A leucine, lying on a strand between a stretch of loops and a helix rich in charged residues, marks this site on the target, bacterial large ribosomal subunit protein uL10. All the structures and binding outcomes here come from a computational model, and none has been measured in an experiment.

Target sequence: MRKGPRPEKVEWVAKMAEALKGCTATFFTSFHGLSTPELNNIRNELKKTGAYFHVIKNNLAKRAFVEAGYDINEDMFRGDNALAISYSDPVEVAKILKKHAEQLEKFLIKGGYLGKEFITPDQIKKLAELPPKPQLVAKLLGTLNAPIQGLVNVLNGVPRNLVYALNAIKEKKEKEG

Starting binder sequence: GEEDEERMKEIAKAFKRHYLIKRGKFFIKAKEILEKEGGEEAERKIEEAFEDFIQSLINKLKELLQ

Folding the sequences together gives this model.
Amino acid sequence: MRKGPRPEKVEWVAKMAEALKGCTATFFTSFHGLSTPELNNIRNELKKTGAYFHVIKNNLAKRAFVEAGYDINEDMFRGDNALAISYSDPVEVAKILKKHAEQLEKFLIKGGYLGKEFITPDQIKKLAELPPKPQLVAKLLGTLNAPIQGLVNVLNGVPRNLVYALNAIKEKKEKEG
Amino acid sequence: GEEDEERMKEIAKAFKRHYLIKRGKFFIKAKEILEKEGGEEAERKIEEAFEDFIQSLINKLKELLQ
Repeated sequence: MRKGPRPEKVEWVAKMAEALKGCTATFFTSFHGLSTPELNNIRNELKKTGAYFHVIKNNLAKRAFVEAGYDINEDMFRGDNALAISYSDPVEVAKILKKHAEQLEKFLIKGGYLGKEFITPDQIKKLAELPPKPQLVAKLLGTLNAPIQGLVNVLNGVPRNLVYALNAIKEKKEKEG
Repeated sequence: GEEDEERMKEIAKAFKRHYLIKRGKFFIKAKEILEKEGGEEAERKIEEAFEDFIQSLINKLKELLQ
């Protein structure tokens, strides 16, 4: 007797696990009772940040998170479930989700992961409240050596400049070598 | 060369991801400390958490540049 393959489920799990490798955060939400226009508003706002918003099948998503090396919170994979996946600033995604959860009684933030570390709904609310200037970071800038000092200056808001700075360092070493 | 540029872009991308994650974790921890502690004790704990955050960035950069 021949075993049938499950290629479409295997492919979905593998694809989701790969998507999780590049993400900064994931957020689990409940949306039962929302209208299609309400869901589309959330999806469209998230898309503007480069994030994705997907209704997920719990069993397949759980397998993808395990394959990607996550320590699973079982409660996140129960009930209706939509996953927001952030690839850039998770604070922007958290702000959008918090806004909609405050406006829509049926839209609930269940929890999430920041990197691979589980974060609670309360922690997600705190993340959404991140001020634009990390003044505490500036207090300790003097503890870094000179090359790292330039990096910390870039970290204050211009991650693209990190690429340029690394390229400049690399090109200088090639000329000197 | 184009290979060196592409490698540096991948390093920057990986570092930016690590930074955004660790920045978020630091802020959550700082807010939790402020809810439970005041004055010099909160400042001391936040400075310790900040040093851990910075050390993780240094370690990640060293890893990526090897």

The binder is a 66-residue minibinder whose first helix runs across that leucine, target Leu114, and reaches target Asp89, Lys126 and Leu155. Each candidate carries replacements in the binder and is compared with the template, the best design up to that point.

The first candidate changes arginine 17 to proline and lysine 25 to leucine, both in helix 1. Arg17 hydrogen-bonds to the backbone of target Cys23, while Lys25 bonds to the backbone of target Leu114 and forms a salt bridge with Glu117. Predicted binding is unchanged. The binder shifts, Pro17 only grazes target Thr24, and Leu25 rests on Leu114 and Glu117, suggesting that the lost polar bonds are dispensable.

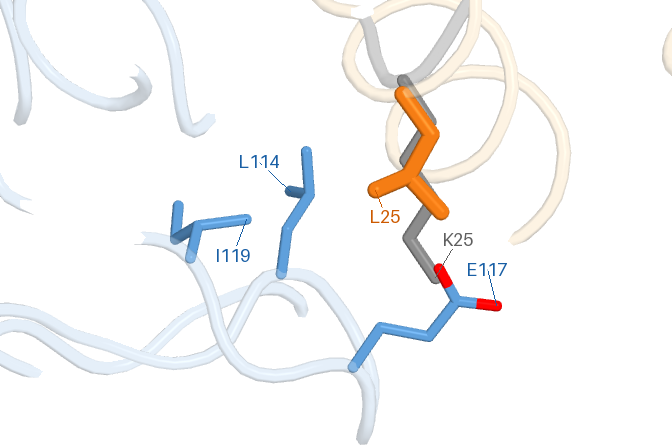
Lysine 25 to leucine by target Leu114, Glu117 and Ile119, with the old binder overlaid on the new pose, the old side chain gray, the new one orange and target residues blue. Dashes in these pictures mark polar contacts in a single prediction; only those that persist from model to model count as bonds in the text.

Arginine 17 to valine comes with leucine 61 to phenylalanine. Arg17 lies along target Gly22, Cys23 and Thr24, and Leu61, in helix 2, has no stable partner. The model finds this candidate about as likely to bind as the template. Val17 keeps only Thr24 and Phe61 gains no lasting contact, so the arginine's reach seems to add little.

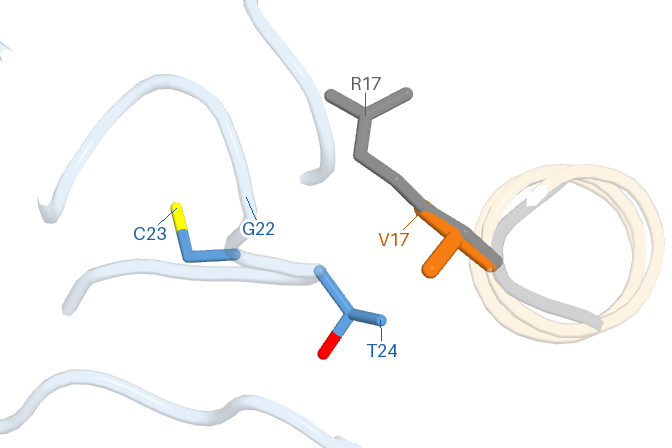
Arginine 17 to valine by target Gly22, Cys23 and Thr24, with the old binder overlaid on the new pose.

In helix 1, aspartate 4 to phenylalanine is paired with phenylalanine 27 to methionine. Asp4 brushes target Lys170, and Phe27 sits on Leu130 and Pro131. Predicted binding stays level. Phe4 finds no partner, and Met27 meets target Val91 in a shifted pose, perhaps trading one hydrophobic contact for another of similar worth.

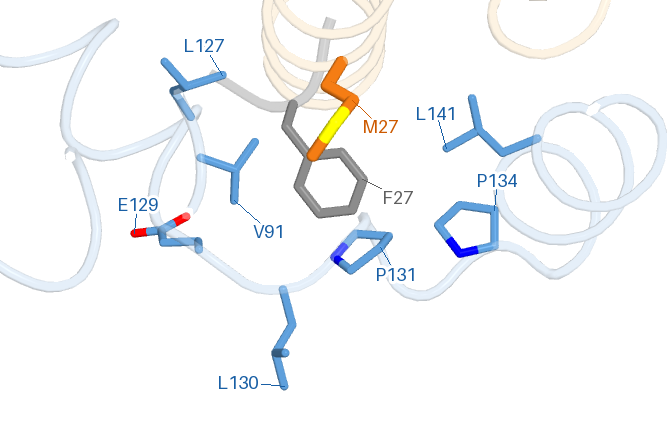
Phenylalanine 27 to methionine among target Val91, Leu130 and Pro131.

Another helix 1 candidate combines lysine 16 to methionine with lysine 25 to leucine. Lys16 skims target Pro159, and Lys25 has its bonds to Leu114 and Glu117. Predicted binding is stronger, and both replacements enter the template. Met16 reaches target Leu162, Leu25 stays against Leu114 and Glu117, and binder Glu47 gains contact with target Leu140. Uncharged side chains plausibly suit these target leucines better, though neither replacement is tested alone.

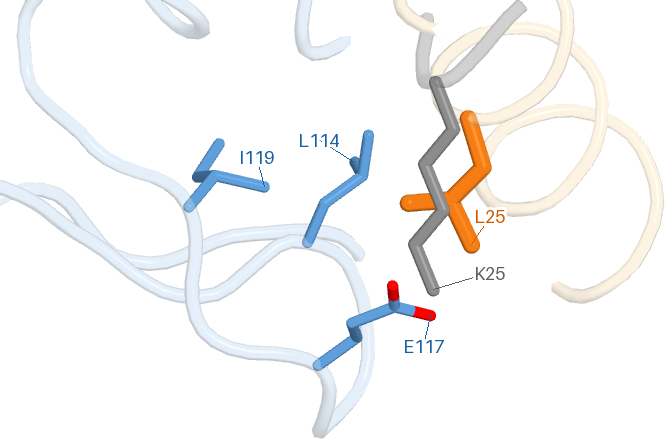
Lysine 25 to leucine beside target Leu114, Glu117 and Ile119.

Next come isoleucine 28 to leucine and glutamate 47 to arginine. Ile28, in helix 1, touches target Gln123 and Leu127, and Glu47, in helix 2, touches Leu140 and Thr143. The candidate is expected to bind about equally well. Leu28 keeps its partners and adds target Lys126, but Arg47 nearly leaves the surface and binder Glu32 loses its hydrogen bond to target Gln123. Gains and losses may cancel.

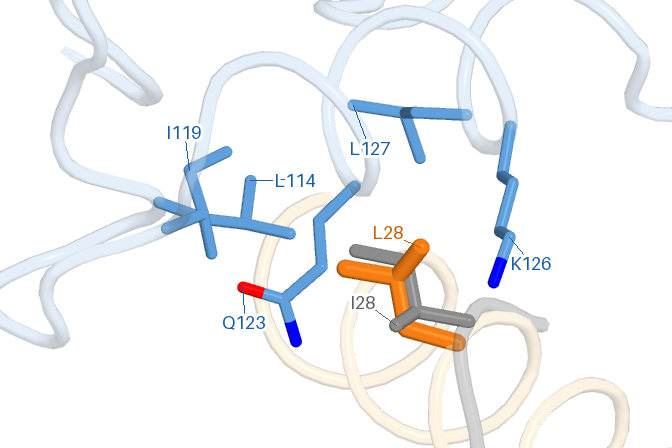
Isoleucine 28 to leucine against target Gln123, Lys126 and Leu127.

Isoleucine 11 to phenylalanine and methionine 16 to arginine alter helix 1 residues that rest on target Leu166 and Leu162, respectively. Predicted binding holds steady. In a shifted pose, Phe11 takes over Leu162 while Arg16 brushes target Ser88. The ring may stand in for the methionine, or that contact may simply matter little.

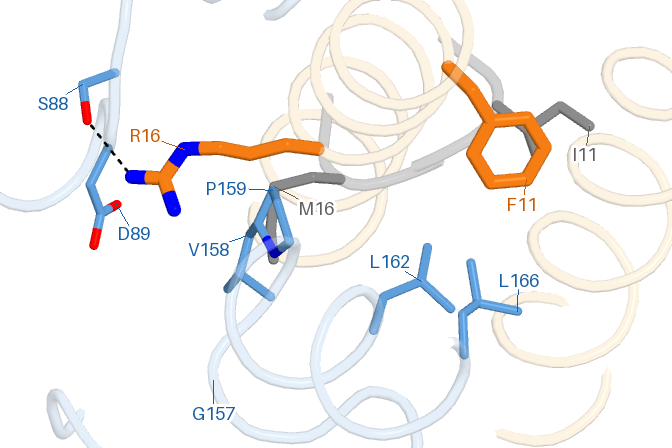
Methionine 16 to arginine and isoleucine 11 to phenylalanine, with target Ser88, Leu162 and Leu166.

Leucine 34 to glutamate, in helix 1, is joined by phenylalanine 50 to methionine, in helix 2. Leu34 contacts target Leu136, and Phe50 covers Val137, Leu140 and Leu144. By the model, this candidate is more likely to bind, and it becomes the template. The binder resettles with Met50 on target Val137 and Leu140, Glu34 just reaching Pro132 and Lys133, and binder Phe27 gaining Pro132. A flexible methionine and a polar rim may allow a better fit, but their contributions cannot be separated.

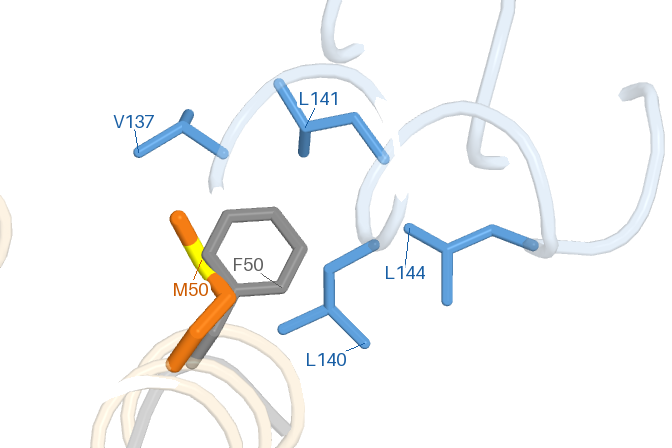
Phenylalanine 50 to methionine over target Val137, Leu140 and Leu144.

Glycine 24 to valine and lysine 31 to glutamate both fall in helix 1. Binder Gly24 lightly touches target Leu114 and Leu127, while Lys31 lies on Lys126 and pairs with Glu129. Predicted binding is much weaker. Val24 presses on target Pro90, Leu114 and Leu127, and Glu31 meets Leu130 without the salt bridge. The binder moves, and its Phe27 and Ile28 lose contacts. Added bulk may wedge the helix away, although the charge reversal could also contribute.

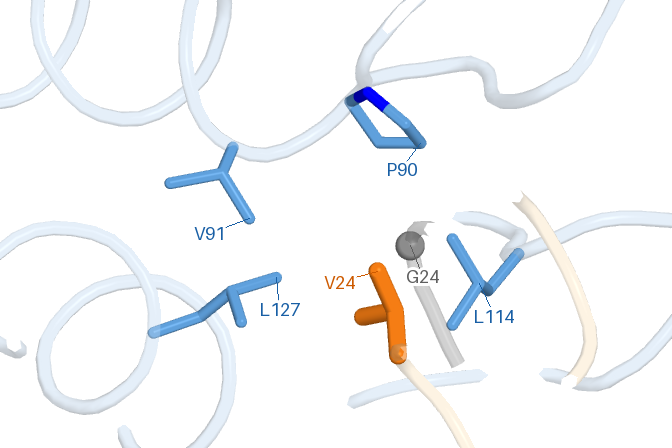
Glycine 24 to valine among target Pro90, Val91, Leu114 and Leu127.

Glycine 24 to methionine is tried with methionine 50 to valine. The glycine faces target Leu114 and Leu127, and Met50 lies on Val137 and Leu140. The result is expected to be a far weaker binder. Met24 contacts target Pro90, Leu114 and Leu127, but binder Leu20 comes off target Thr24, Ser88 and Asp89, and Val50 only skims Ile148. Crowding at 24 and a shorter reach at 50 are both plausible causes.

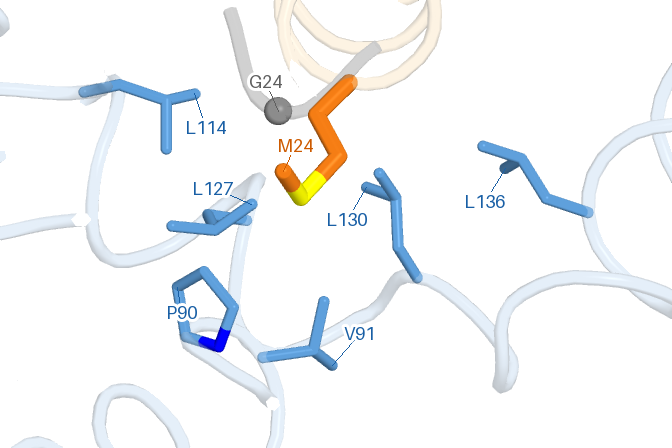
Glycine 24 to methionine near target Pro90, Leu114 and Leu127.

Tyrosine 19 to lysine accompanies glutamate 47 to lysine. Tyr19, in helix 1, leans on target Leu155 and hydrogen-bonds to Asn156, while Glu47 now only grazes Leu136, Lys139 and Leu140. There is no clear change in predicted binding. Lys19 has no lasting partner and Lys47 hardly reaches target Thr143, which suggests that both positions are peripheral.

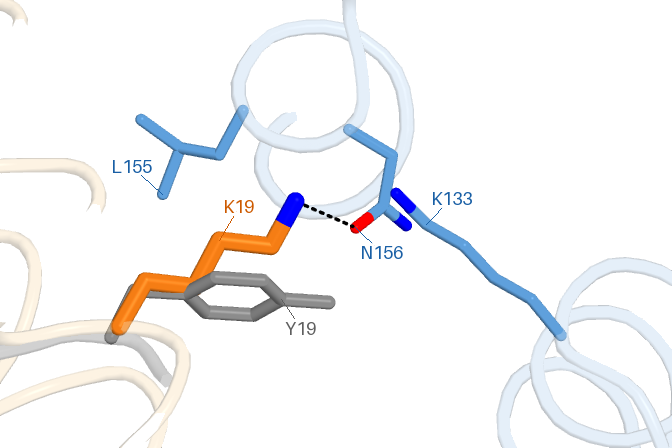
Tyrosine 19 to lysine, with target Lys133, Leu155 and Asn156.

The following candidate takes leucine 20 to glutamine and isoleucine 46 to glutamate. Leu20, in helix 1, sits against target Thr24, Ser88 and Asp89, and Ile46, in helix 2, against Leu136. Predicted binding is much the same. Gln20 keeps those neighbours and adds target Pro90, while Glu46 loses touch. The largely polar patch facing position 20 probably accepts an amide as readily as a leucine.

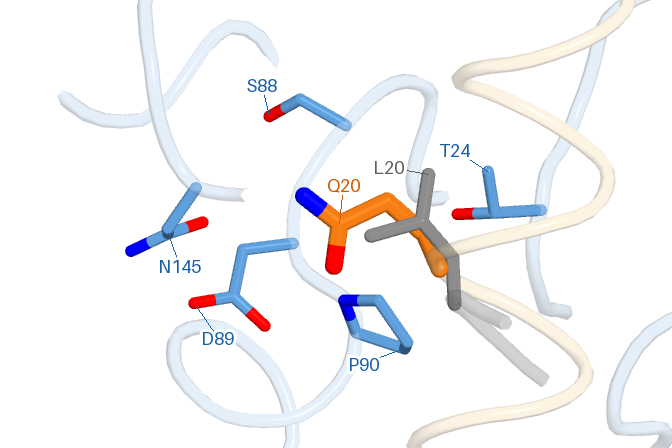
Leucine 20 to glutamine against target Thr24, Ser88, Asp89 and Pro90.

Glycine 24 to leucine is combined with glutamate 35 to isoleucine. The glycine lies by target Leu114 and Leu127, and Glu35, further along helix 1, forms a salt bridge with Lys126 close to the like-charged Asp122. Predicted binding is sharply reduced. Leu24 meets target Pro90, Val91 and both leucines, Ile35 cannot keep the bridge, and binder Leu20 and Ile21 lose contacts as the pose moves. Bulk at 24 is the likely culprit, since it is shared with the earlier large losses, though it is never tested alone.

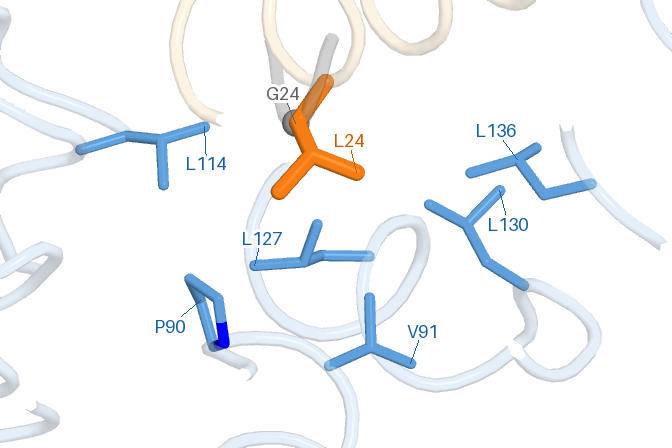
Glycine 24 to leucine among target Pro90, Val91, Leu114 and Leu127.

Arginine 17 to glutamine comes with leucine 25 to histidine. Arg17 bonds to the backbone of target Cys23, and Leu25 rests on Leu114 and Glu117. By the model, binding is about equally likely. Gln17 preserves the bond, and His25 keeps both partners while adding a hydrogen bond to the Leu114 backbone. Each appears to be an adequate substitute.

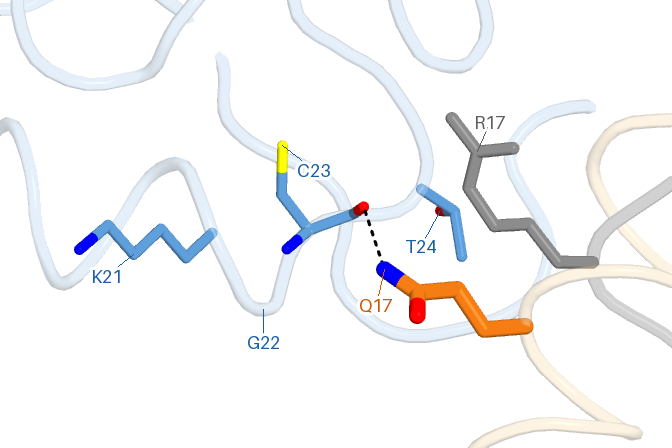
Arginine 17 to glutamine beside target Lys21, Gly22, Cys23 and Thr24.

Arginine 23 to glycine is paired with leucine 61 to alanine. Arg23, in helix 1, forms a salt bridge with target Asp89, and Leu61 now brushes Leu151, Leu166 and Ile169. Predicted binding is weaker. Neither new residue holds a contact, and in the altered pose binder Phe27 leaves target Val91 and Pro132. The missing bridge, glycine's tendency to loosen a helix and the smaller side chain at 61 could each play a part.

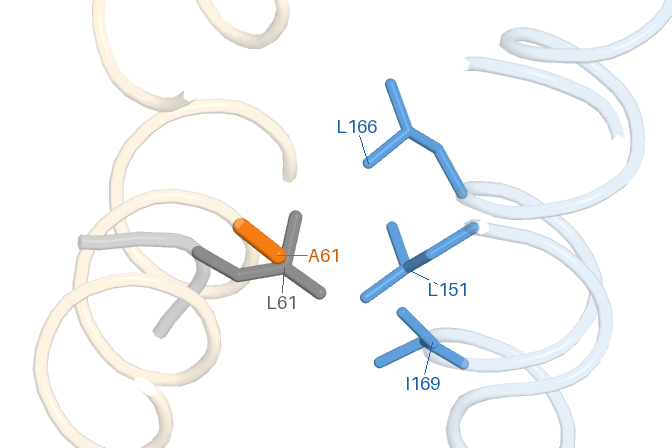
Leucine 61 to alanine, with target Leu151, Leu166 and Ile169.

Glutamate 32 to aspartate, in helix 1, goes with glutamate 43 to isoleucine, in helix 2. Glu32 hydrogen-bonds to target Gln123 and lies on Lys126, whereas Glu43 has no regular partner. The model makes this candidate less likely to bind. Asp32 keeps the bond and gains a salt bridge to Lys126, and Ile43 stays free. However, binder Leu20 loses target Thr24, and Phe27 slides from Val91 and Pro132 toward Lys126 and Glu129. The shorter acid may pull the helix out of place, though an effect of Ile43 cannot be excluded.

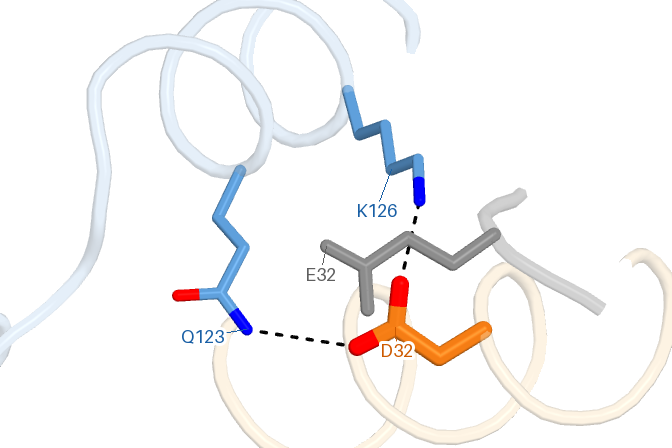
Glutamate 32 to aspartate beside target Gln123 and Lys126.

Tyrosine 19 to glutamate is tried with glutamate 47 to asparagine. Tyr19 engages target Leu155 and Asn156, and Glu47 skims Leu136, Lys139 and Leu140. Predicted binding is essentially unchanged. Both new residues lose touch with the target, again suggesting minor roles. Binder Phe27 slides much as in the previous candidate, so that movement alone does not explain the earlier loss.

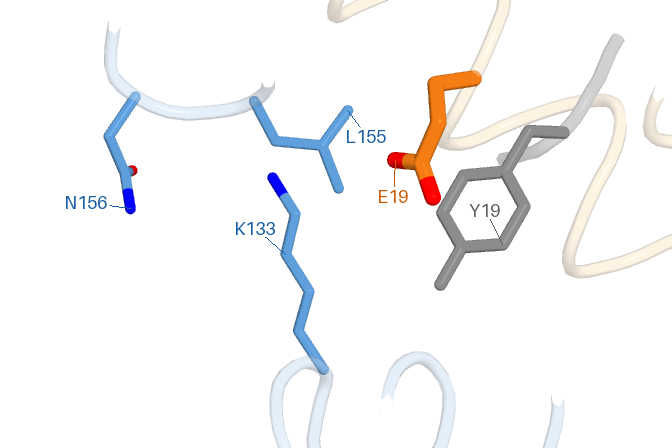
Tyrosine 19 to glutamate, with target Lys133, Leu155 and Asn156.

Arginine 7 to isoleucine and methionine 16 to valine both lie in helix 1. Arg7 has no consistent contact, and Met16 only grazes target Leu155 and Leu162 in this template. The candidate is expected to be neither a stronger nor a weaker binder. Neither new residue engages the target, so Met16 probably contributes little in this pose.

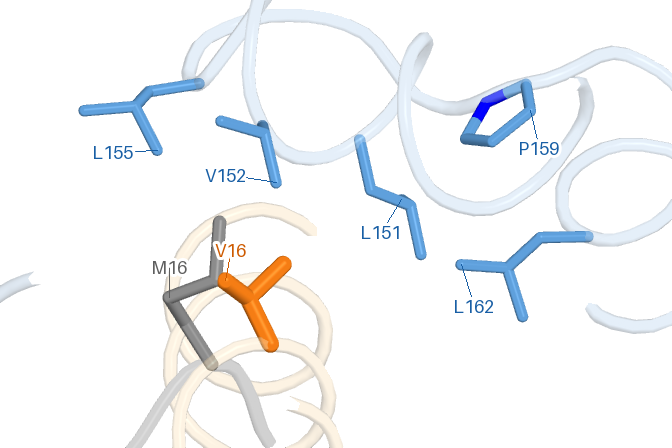
Methionine 16 to valine near target Leu155, Pro159 and Leu162.

The best design overall carries lysine 16 to methionine, lysine 25 to leucine, leucine 34 to glutamate and phenylalanine 50 to methionine. Its predicted binding is far stronger than that of the starting binder, and its interface is modelled with confidence.

Final binder sequence: GEEDEERMKEIAKAFMRHYLIKRGLFFIKAKEIEEKEGGEEAERKIEEAMEDFIQSLINKLKELLQ

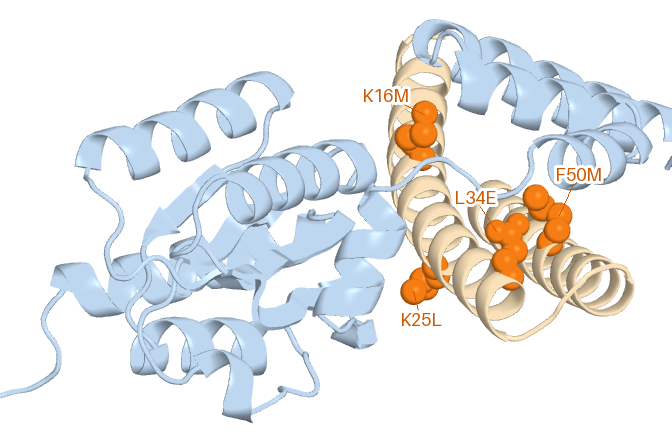
The whole final complex, with the target pale blue, the binder pale orange and side chains that differ from the start as orange spheres.

For this target, the predictions favor a helix that lies close over target Leu114 and Leu127, with glycine at binder position 24 and hydrophobic Ile21, Leu25, Phe27 and Ile28 around it. Polar pairs line the edges: binder Arg23 with target Asp89, Lys31 with Glu129, Glu32 with Gln123, and Glu35 with Lys126. On helix 2, the favored arrangement puts methionine at 50 against target Val137 and Leu140, together with glutamate at 34 on helix 1. Binder positions 16, 17, 19 and 47 tolerate varied side chains, while 20 accepts glutamine and 25 accepts histidine.

The predictions argue most strongly against a bulky residue at binder position 24, which gains contacts while its neighbours lose theirs. Shortening the side chains at 23, 32, 50 or 61 (to glycine, aspartate, valine or alanine, respectively) and removing the salt bridges at 31 or 35 also accompany weaker predicted binding, although each is seen only alongside another replacement.